User: A tryptophan on a helix, close to a lysine and a methionine, marks this site on an L,D-transpeptidase from Acidithiobacillaceae. The binder is a 63-residue minibinder.

Target sequence: MMFGFTVARASTYLLPSAGDNMVGAIQSVTARHEDTLSDIARQYDLGYDQITAANPRVDPWLPGEGTRIVLPTEYVLPDAPRQGIVINLAAMRLFYYPPAQAGQPSEVITYPIGVGREGWGTPLGKTRISVKIANPSWTPPESIRKEHAENGDPLPAVVPAGPDNPLGQFALRLALPGYLIHGTNKPWGVGMRVSHGCIRLYPEDIAALFAKVPAGTPVLIVNQPWLLGHDNGHDYLQIFSQTSEAPAAQTQEAFTAWLTQHLPPGKAIDSRIAQGWLKAANGIPEPL

Starting binder: MKFKDLPVMYRVKYKGEDYKALIFPYPEDLVIKANIQDLDGNYLSDENIKLKDADKVFEIIES

A model of the two together, with the target as the first chain:
């Protein structure tokens, strides 16, 4: 018997050949009586919004014993250079490309992330890891301290390292002022758009990333809600939801234009099917 | 706020009607996230609600 648990928590993948850009595979599990979707997501290195988007008819609080849960653990790599850290805000995932090691296959490591809410997006573009901080303290912004005091729950000027610290046990400071990649004391927030722009990882994931990533590592932040996947001669479309103030019709038109521009030669797709995928935005690669 | 500092499903009055709401509190971010369902458990929406507005937006009926 293989071990008491088979965890499909593969955060590390072999880089695909130069013509391909997909890693992982769609999986499924059967929910136990005590499971929430947050519990299952963490076990399989998924964020809350990813697992709920892939299981839109499952109650995230009470999935129920025996319910089949789709695990969206197949990833199109961001359209970006395969170096350092690439954060795709739309996918709510971080991709780390460790430096090549002689005699070892090249890898990509990926983690789900919590990101900023509407109006608090992390600025796009190039930056780098400036400082690595173990057991960080937290200095709450004045606005947060004021609201906590008004609610009868004052915060200290500095929250010490420890279980009450929202940064968790590790932080990677970006050269972008005021922005961190860090852990959390509320792991259910991974895969949610609730922060003021900082990037949150599960405690186990930030620990692993912190151990591997040197200071100075380049970081690229992108927002790519529509990705073309290529895997062994097959083409796929992966779609994530995005927060937008634009009317739905404008998003639909932009998607149609993008698809027309990016479809592989000789491929065609029924526009009604493609718009259905856009509306679903379930993060499951669809074959073209 | 009235909500516990961990995810809990509540029965709430929201926009004048009864619903179920799975509330994820983030006081450190001045926000809550709510997964709102009808009383039969069917998904309706996800909402981010400012912490200061949460007690005004939701009236807890049962937890």
């Amino acid at each position: 018997m293989m071990f008491g648990f088979t965890v499909a928590r593969a955060s590390t993948y072999l880089l695909p050949s130069a013509g391909d850009n997909m890693v992982g595979a769609i999986q499924s599990v059967t929910a136990r009586h005590e499971d929430t979707l947050s519990d299952i997501a963490r076990q399989y290195d998924l964020g809350y919004d990813q697992i709920t988007a892939a299981n839109p008819r499952v109650d995230p609080w009470l999935p129920g014993e025996g319910t089949r849960i789709v695990l969206p653990t197949e990833y199109v790599l961001p359209d970006a250079p395969r170096q350092g850290i690439v954060i795709n805000l739309a996918a709510m995932r971080l991709f780390y490309y460790p430096p090549a090691q002689a005699g070892q296959p090249s890898e990509v490591i990926t983690y789900p992330i919590g990101v900023g809410r509407e109006g608090w997006g992390t600025p796009l573009g190039k930056t780098r890891i400036s400082v690595k901080i173990a057991n960080p303290s937290w200095t709450p912004p004045e606005s947060i301290r004021k609201e906590h005091a008004e609610n009868g729950d004052p915060l200290p000027a500095v929250v010490p390292a420890g279980p009450d610290n929202p940064l968790g046990q590790f932080a990677l400071r970006l050269a972008l002022p005021g922005y961190l990649i860090h852990g959390t004391n509320k792991p259910w927030g991974v895969g949610m758009r609730v922060s003021h722009g900082c990037i949150r990882l599960y405690p186990e994931d930030i620990a692993a990333l912190f151990a591997k990533v040197p200071a100075g590592t380049p970081v690229l932040i992108v927002n790519q809600p529509w990705l073309l996947g290529h895997d062994n001669g097959h083409d796929y479309l992966q779609i994530f939801s995005q927060t937008s103030e634009a009317p739905a019709a404008q998003t639909q038109e932009a998607f149609t234009a993008w698809l027309t521009q990016h479809l592989p030669p000789g491929k065609a797709i029924d526009s009604r099917i493609a718009q259905g995928w856009l509306k679903a935005a379930n993060g499951i690669p669809e074959p073209l | 706020m009235k909500f516990k500092d961990l995810p809990v499903m509540y029965r709430v009055k929201y926009k004048g009607e009864d619903y179920k709401a799975l509330i994820f509190p983030y006081p450190e971010d001045l926000v809550i996230k709510a997964n709102i369902q009808d009383l039969d458990g069917n998904y309706l929406s996800d909402e981010n609600i400012k912490l200061k507005d949460a007690d005004k937006v939701f009236e807890i009926i049962e937890s």

How do they meet?

Model: All structures and binding effects here are inferred by computation, and none is measured. The binder's Pro7, Phe24 and Tyr26 gather around that tryptophan, the target's Trp188. Its Met9 and Leu22 meet the target's Trp61, while its Glu28 and Asp29 form salt bridges with the target's Lys186 and Arg200.

User: Each trial edits the incumbent, the best binder so far. Val31 rests against the target's Arg117. What does p.Val31Phe do?

Model: It is predicted to be tolerated, without displacing the incumbent. The ring reaches the target's Val194 as well as Arg117, but binder Asn48 loses its hydrogen bond to the target's Arg193 backbone. The gain and loss may cancel.

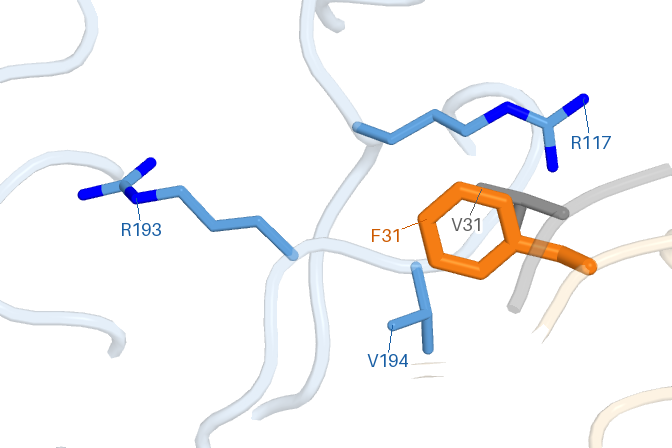
The p.Val31Phe edit, with the old side chain gray, the new one orange, and target Arg117, Arg193 and Val194 blue. In every panel, a dashed line is a polar contact in that particular model; the description keeps to bonds found in a majority of the models.

User: And p.Leu22Ala? This second-strand leucine lies against the target's Pro60 and Trp61.

Model: Predicted binding is far weaker. No reliable placement emerges for the binder, probably because alanine is too short to cover those two rings.

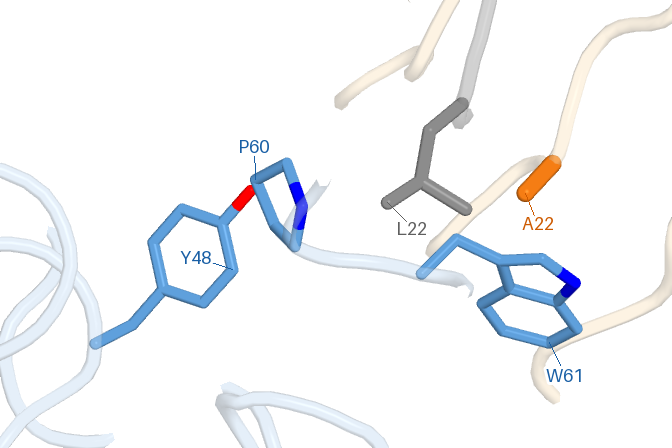
The p.Leu22Ala edit beside target Tyr48, Pro60 and Trp61.

User: Leu51, in the binder's helix, only grazes the target's Glu147. How does p.Leu51Arg fare?

Model: Predicted affinity falls sharply, and the bound arrangement becomes uncertain. So slight a contact does not explain this; a charge here may disturb the binder's own packing.

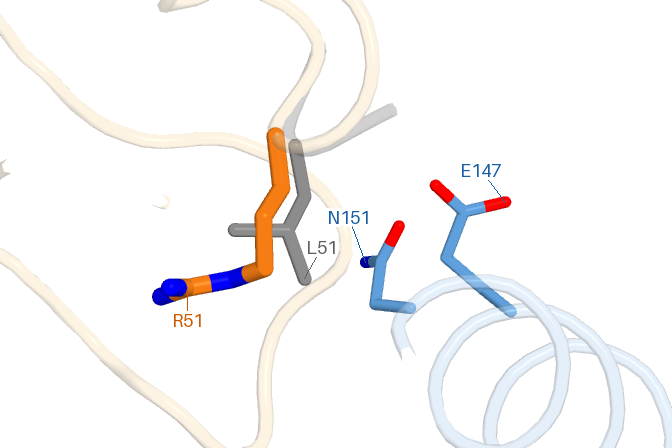
The p.Leu51Arg edit near target Glu147 and Asn151.

User: What about p.Pro7Val, at the loop proline that leans on the target's Trp188?

Model: The edit is predicted to be severely damaging, with no dependable complex. Valine is similar in size, so the loop may need proline's restricted backbone.

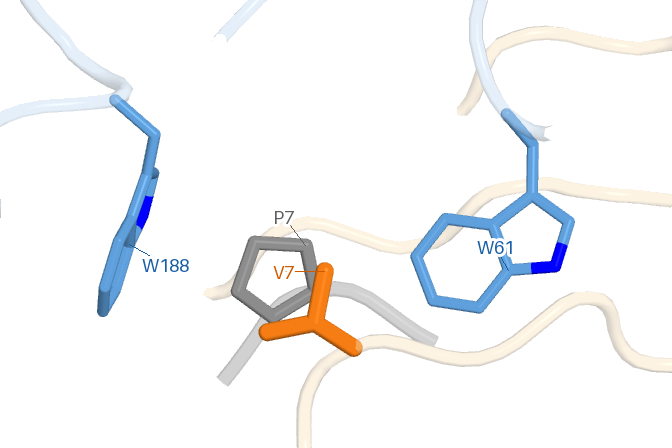
The p.Pro7Val variant laid onto the incumbent's pose, with target Trp61 and Trp188.

User: Leu30 sits against the target's helical Ile144 and Glu147. What follows from p.Leu30Asp?

Model: The variant is much less likely to bind, by the model, and has no convincing position. Aspartate presumably gives up nonpolar contact with Ile144 while bringing a negative charge toward Glu147.

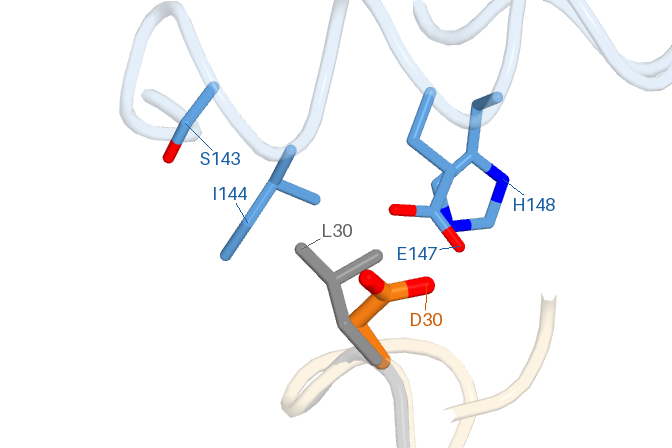
The p.Leu30Asp variant laid onto the incumbent's pose, with target Ser143, Ile144, Glu147 and His148.

User: Back at Pro7, against the target's Trp188, what does p.Pro7Phe do?

Model: Predicted affinity decreases steeply, and the binder cannot be placed with confidence. Neither a branched nor an aromatic side chain replaces proline, which suggests that loop shape matters beyond hydrophobicity.

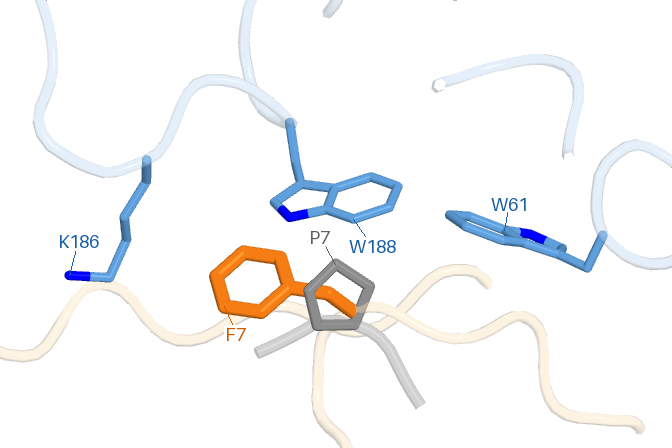
The p.Pro7Phe edit with target Trp61, Lys186 and Trp188.

User: Lys33, on the third strand, pairs with the target's Asp49 and touches its Tyr48, Met192 and Val194. What happens with p.Lys33Arg?

Model: Predicted binding is far stronger, and this variant becomes the incumbent. Arginine keeps the Asp49 salt bridge and the Met192 contact. It adds no partners, so the benefit may come from its broad, flat guanidinium group meeting the carboxylate with better geometry.

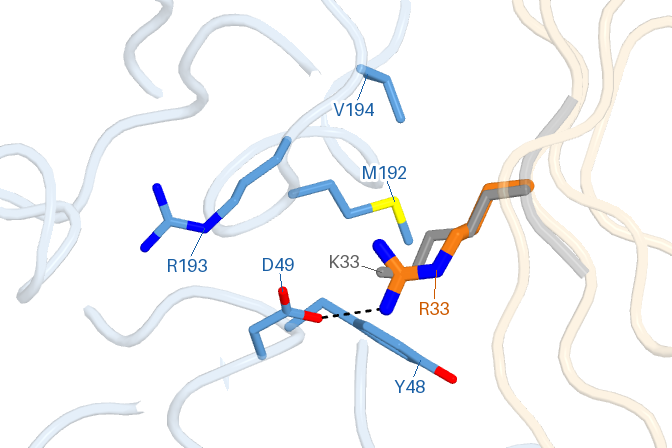
The p.Lys33Arg edit among target Tyr48, Asp49, Met192, Arg193 and Val194.

User: Lys50, on the fourth strand, has no lasting contact with the target. What of p.Lys50Leu?

Model: It is predicted to be highly damaging. Leucine also finds no steady partner, but the interface shifts. Binder Val8 and Met9 gain contacts, while Asp5, Pro7 and Gln37 lose theirs with the target's Lys186, Trp188 and Asp59, respectively. The effect appears indirect, and its cause is unclear.

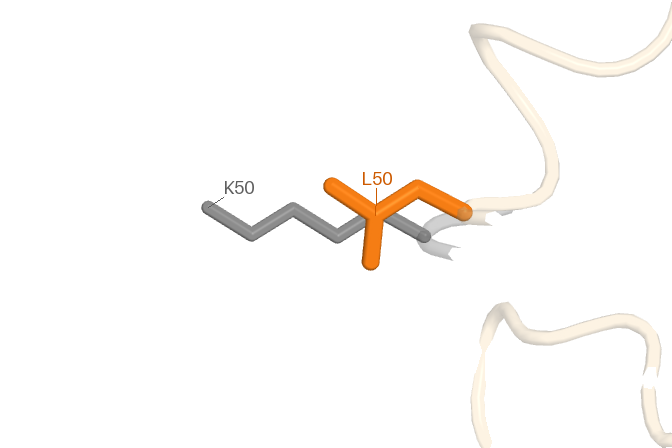
The p.Lys50Leu edit, with no target residue close enough to draw.

User: And p.Asn35Val, where the asparagine brushes the target's Tyr48 and Pro60?

Model: Predicted affinity falls. Valine brushes the same pair, and binder Val31 gains contact with the target's Val194, so the contacts do not account for the decline.

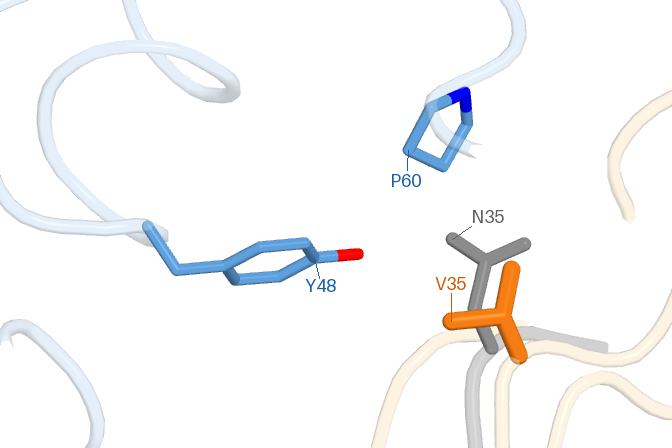
The p.Asn35Val edit beside target Tyr48 and Pro60.

User: Tyr26 nestles among the target's Lys186, Trp188, Gly189, Met192 and Val194, hydrogen bonding to the backbone there. How does p.Tyr26Gly fare?

Model: By the model, this variant is far less likely to bind, and no trustworthy arrangement appears. Glycine probably leaves the ring's space empty and may loosen the strand too.

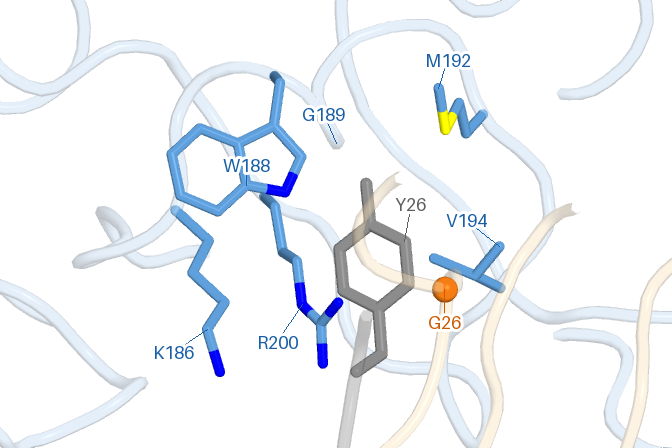
The p.Tyr26Gly variant laid onto the incumbent's pose, with target Lys186, Trp188, Gly189, Met192 and Val194.

User: Asn48 hydrogen bonds to the target's Arg193 backbone. What does p.Asn48Val do?

Model: Predicted binding is much weaker. Valine only skims the target's Arg117 and Arg193. Binder Val8 and Met9 again gain contacts as Asp5, Pro7 and Gln37 lose theirs. The hydrogen bond, which valine's side chain cannot make, may help seat the binder.

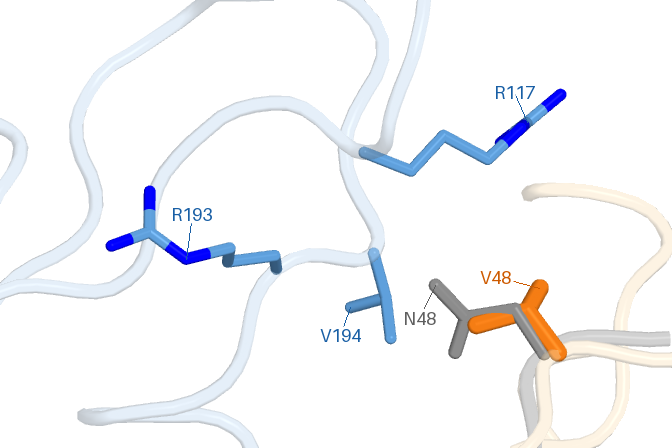
The p.Asn48Val edit near target Arg117, Arg193 and Val194.

User: Tyr43 lies in a binder loop without a consistent target partner. What about p.Tyr43Ile?

Model: Predicted affinity rises, and the edit joins Arg33 in the incumbent. Isoleucine lightly meets the target's Pro56, Val58, Asp59 and Pro60. Elsewhere, binder Leu6 and Pro25 now reach the target's Trp188, and binder Asp29 reaches its Val194. The smaller side chain may let the whole binder settle more snugly.

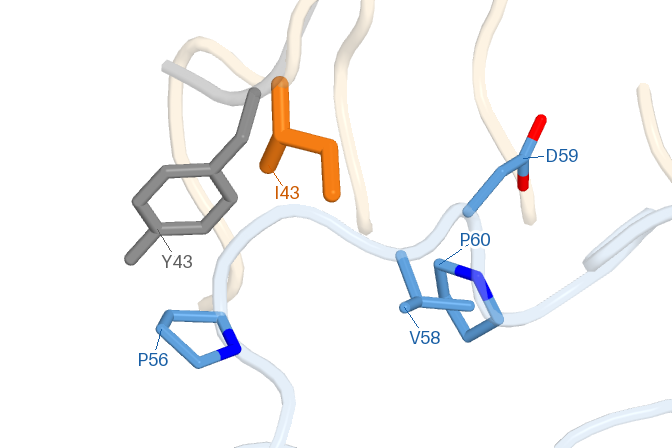
The p.Tyr43Ile edit beside target Pro56, Val58, Asp59 and Pro60.

User: What comes of p.Asn48Gln, lengthening the amide that bonds to the target's Arg193 backbone?

Model: Predicted affinity decreases. Glutamine keeps that bond and adds contact with the target's Val194, but binder Leu6 and Pro25 come away from the target's Trp188. The extra length may nudge the binder aside, so this position seems to need both an amide and a short reach.

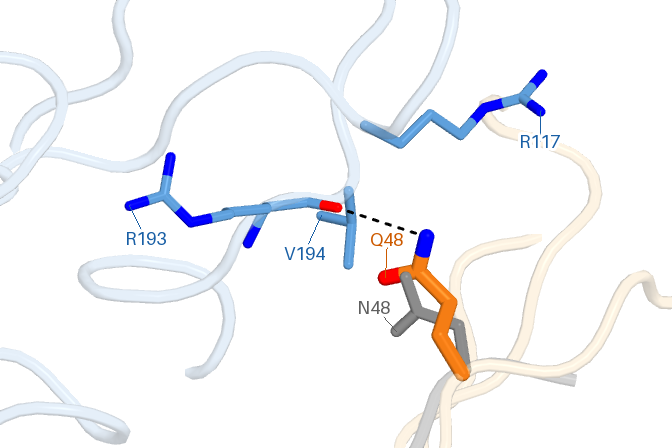
The p.Asn48Gln edit near target Arg117, Arg193 and Val194.

User: Tyr26 now hydrogen bonds to the backbone of the target's Trp188 and Gly189. What happens with p.Tyr26Phe?

Model: The edit is predicted to be advantageous and is carried into the incumbent. Phenylalanine gives up those bonds but keeps the ring's contacts with the target's Lys186, Trp188, Gly189, Met192 and Val194. The backbone of binder Pro25 gains a hydrogen bond to Trp188. Together with the glycine trial, this suggests that the ring matters, while the hydroxyl may not repay the cost of leaving water.

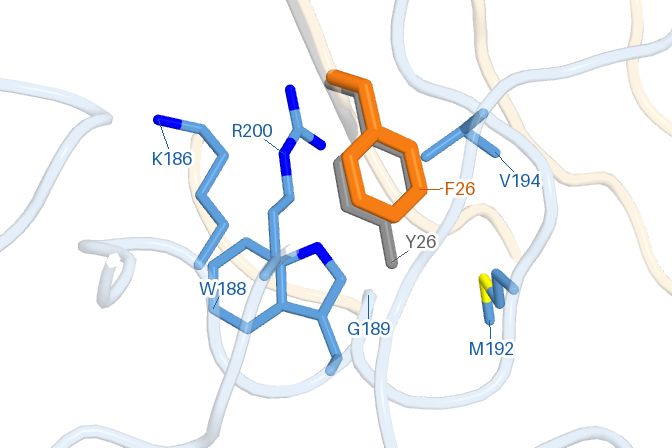
The p.Tyr26Phe edit among target Lys186, Trp188, Gly189, Met192 and Val194.

User: And p.Leu51Tyr, at the leucine just touching the target's Glu147?

Model: Predicted binding is about the same, so the incumbent stays. Tyrosine makes no persistent target contact. Unlike arginine, a bulky uncharged residue may preserve the packing of the binder's helix.

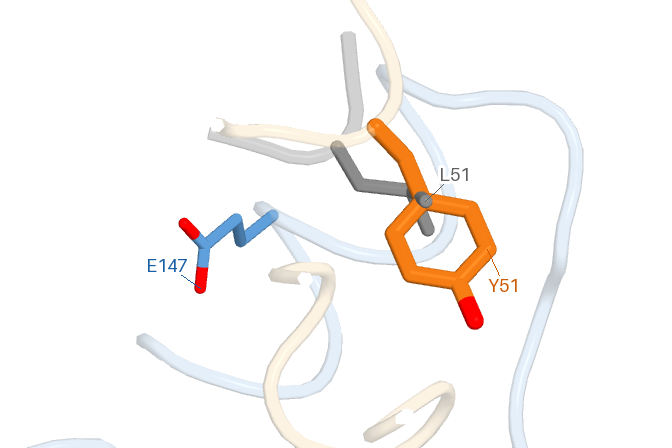
The p.Leu51Tyr edit near target Glu147.

User: Its neighbor Lys52 also grazes the target's Glu147. How does p.Lys52Arg fare?

Model: It is predicted to be tolerated, and the incumbent is unchanged. Arginine has the same charge and the same marginal contact, which probably leaves little to gain.

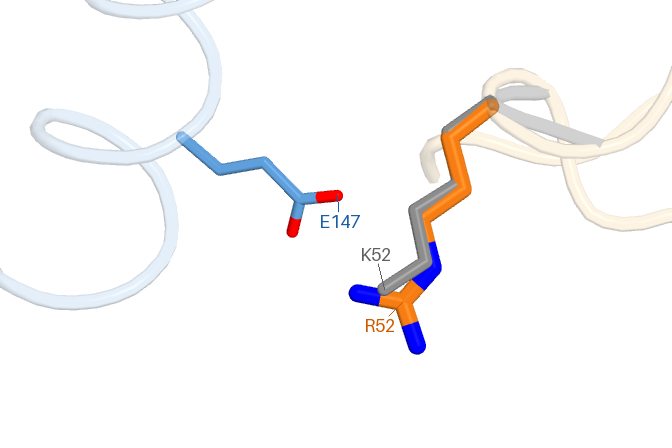
The p.Lys52Arg edit near target Glu147.

User: Gln37 hydrogen bonds to the target's Asp59. What does p.Gln37Asp do?

Model: The variant is less likely to bind, by the model. A negative charge now sits near Asp59, so repulsion probably replaces the hydrogen bond.

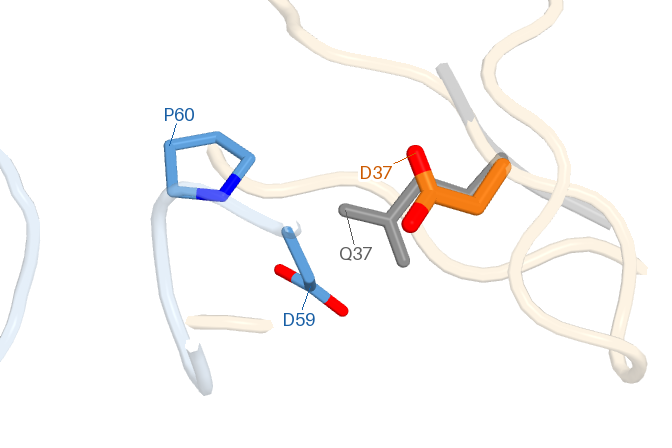
The p.Gln37Asp edit beside target Asp59 and Pro60.

User: Which design ranks highest overall, and what does this target want?

Model: The best carries p.Tyr26Phe + p.Lys33Arg + p.Tyr43Ile. Its predicted binding is far stronger than the starting binder's, and its interface is confidently modelled.

Its sequence: MKFKDLPVMYRVKYKGEDYKALIFPFPEDLVIRANIQDLDGNILSDENIKLKDADKVFEIIES

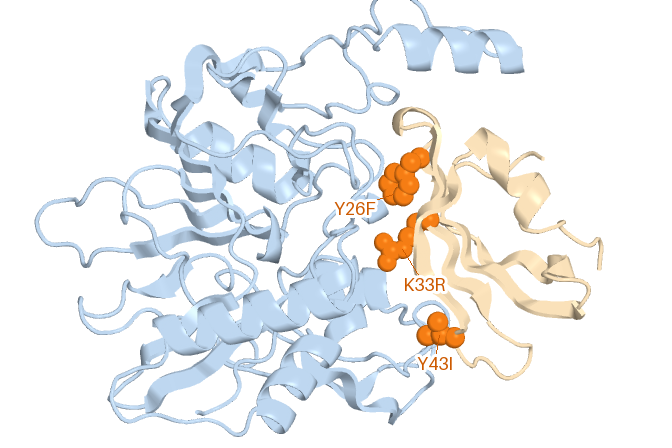
The whole final complex, with the target pale blue, the binder pale orange, and side chains that differ from the start as orange spheres.

The predictions favor nonpolar cover for both target tryptophans: phenylalanine at binder position 26 and proline at 7 around Trp188, and leucine at 22 against Pro60 and Trp61. They also favor leucine at 30 beside the target's Ile144, and isoleucine over tyrosine at 43.

Among polar residues, they favor arginine at 33 for the target's Asp49, glutamine at 37 for its Asp59, and asparagine at 48 for its Arg193 backbone. Binder Phe24 and the salt bridges of Glu28 and Asp29 persist, though no trial tests them.

They disfavor shrinking binder positions 22 or 26, replacing Pro7, placing acids at 30 or 37, and lengthening or removing the amide at 48. Even positions with little target contact call for care, since valine at 35, leucine at 50 and arginine at 51 all lower predicted affinity.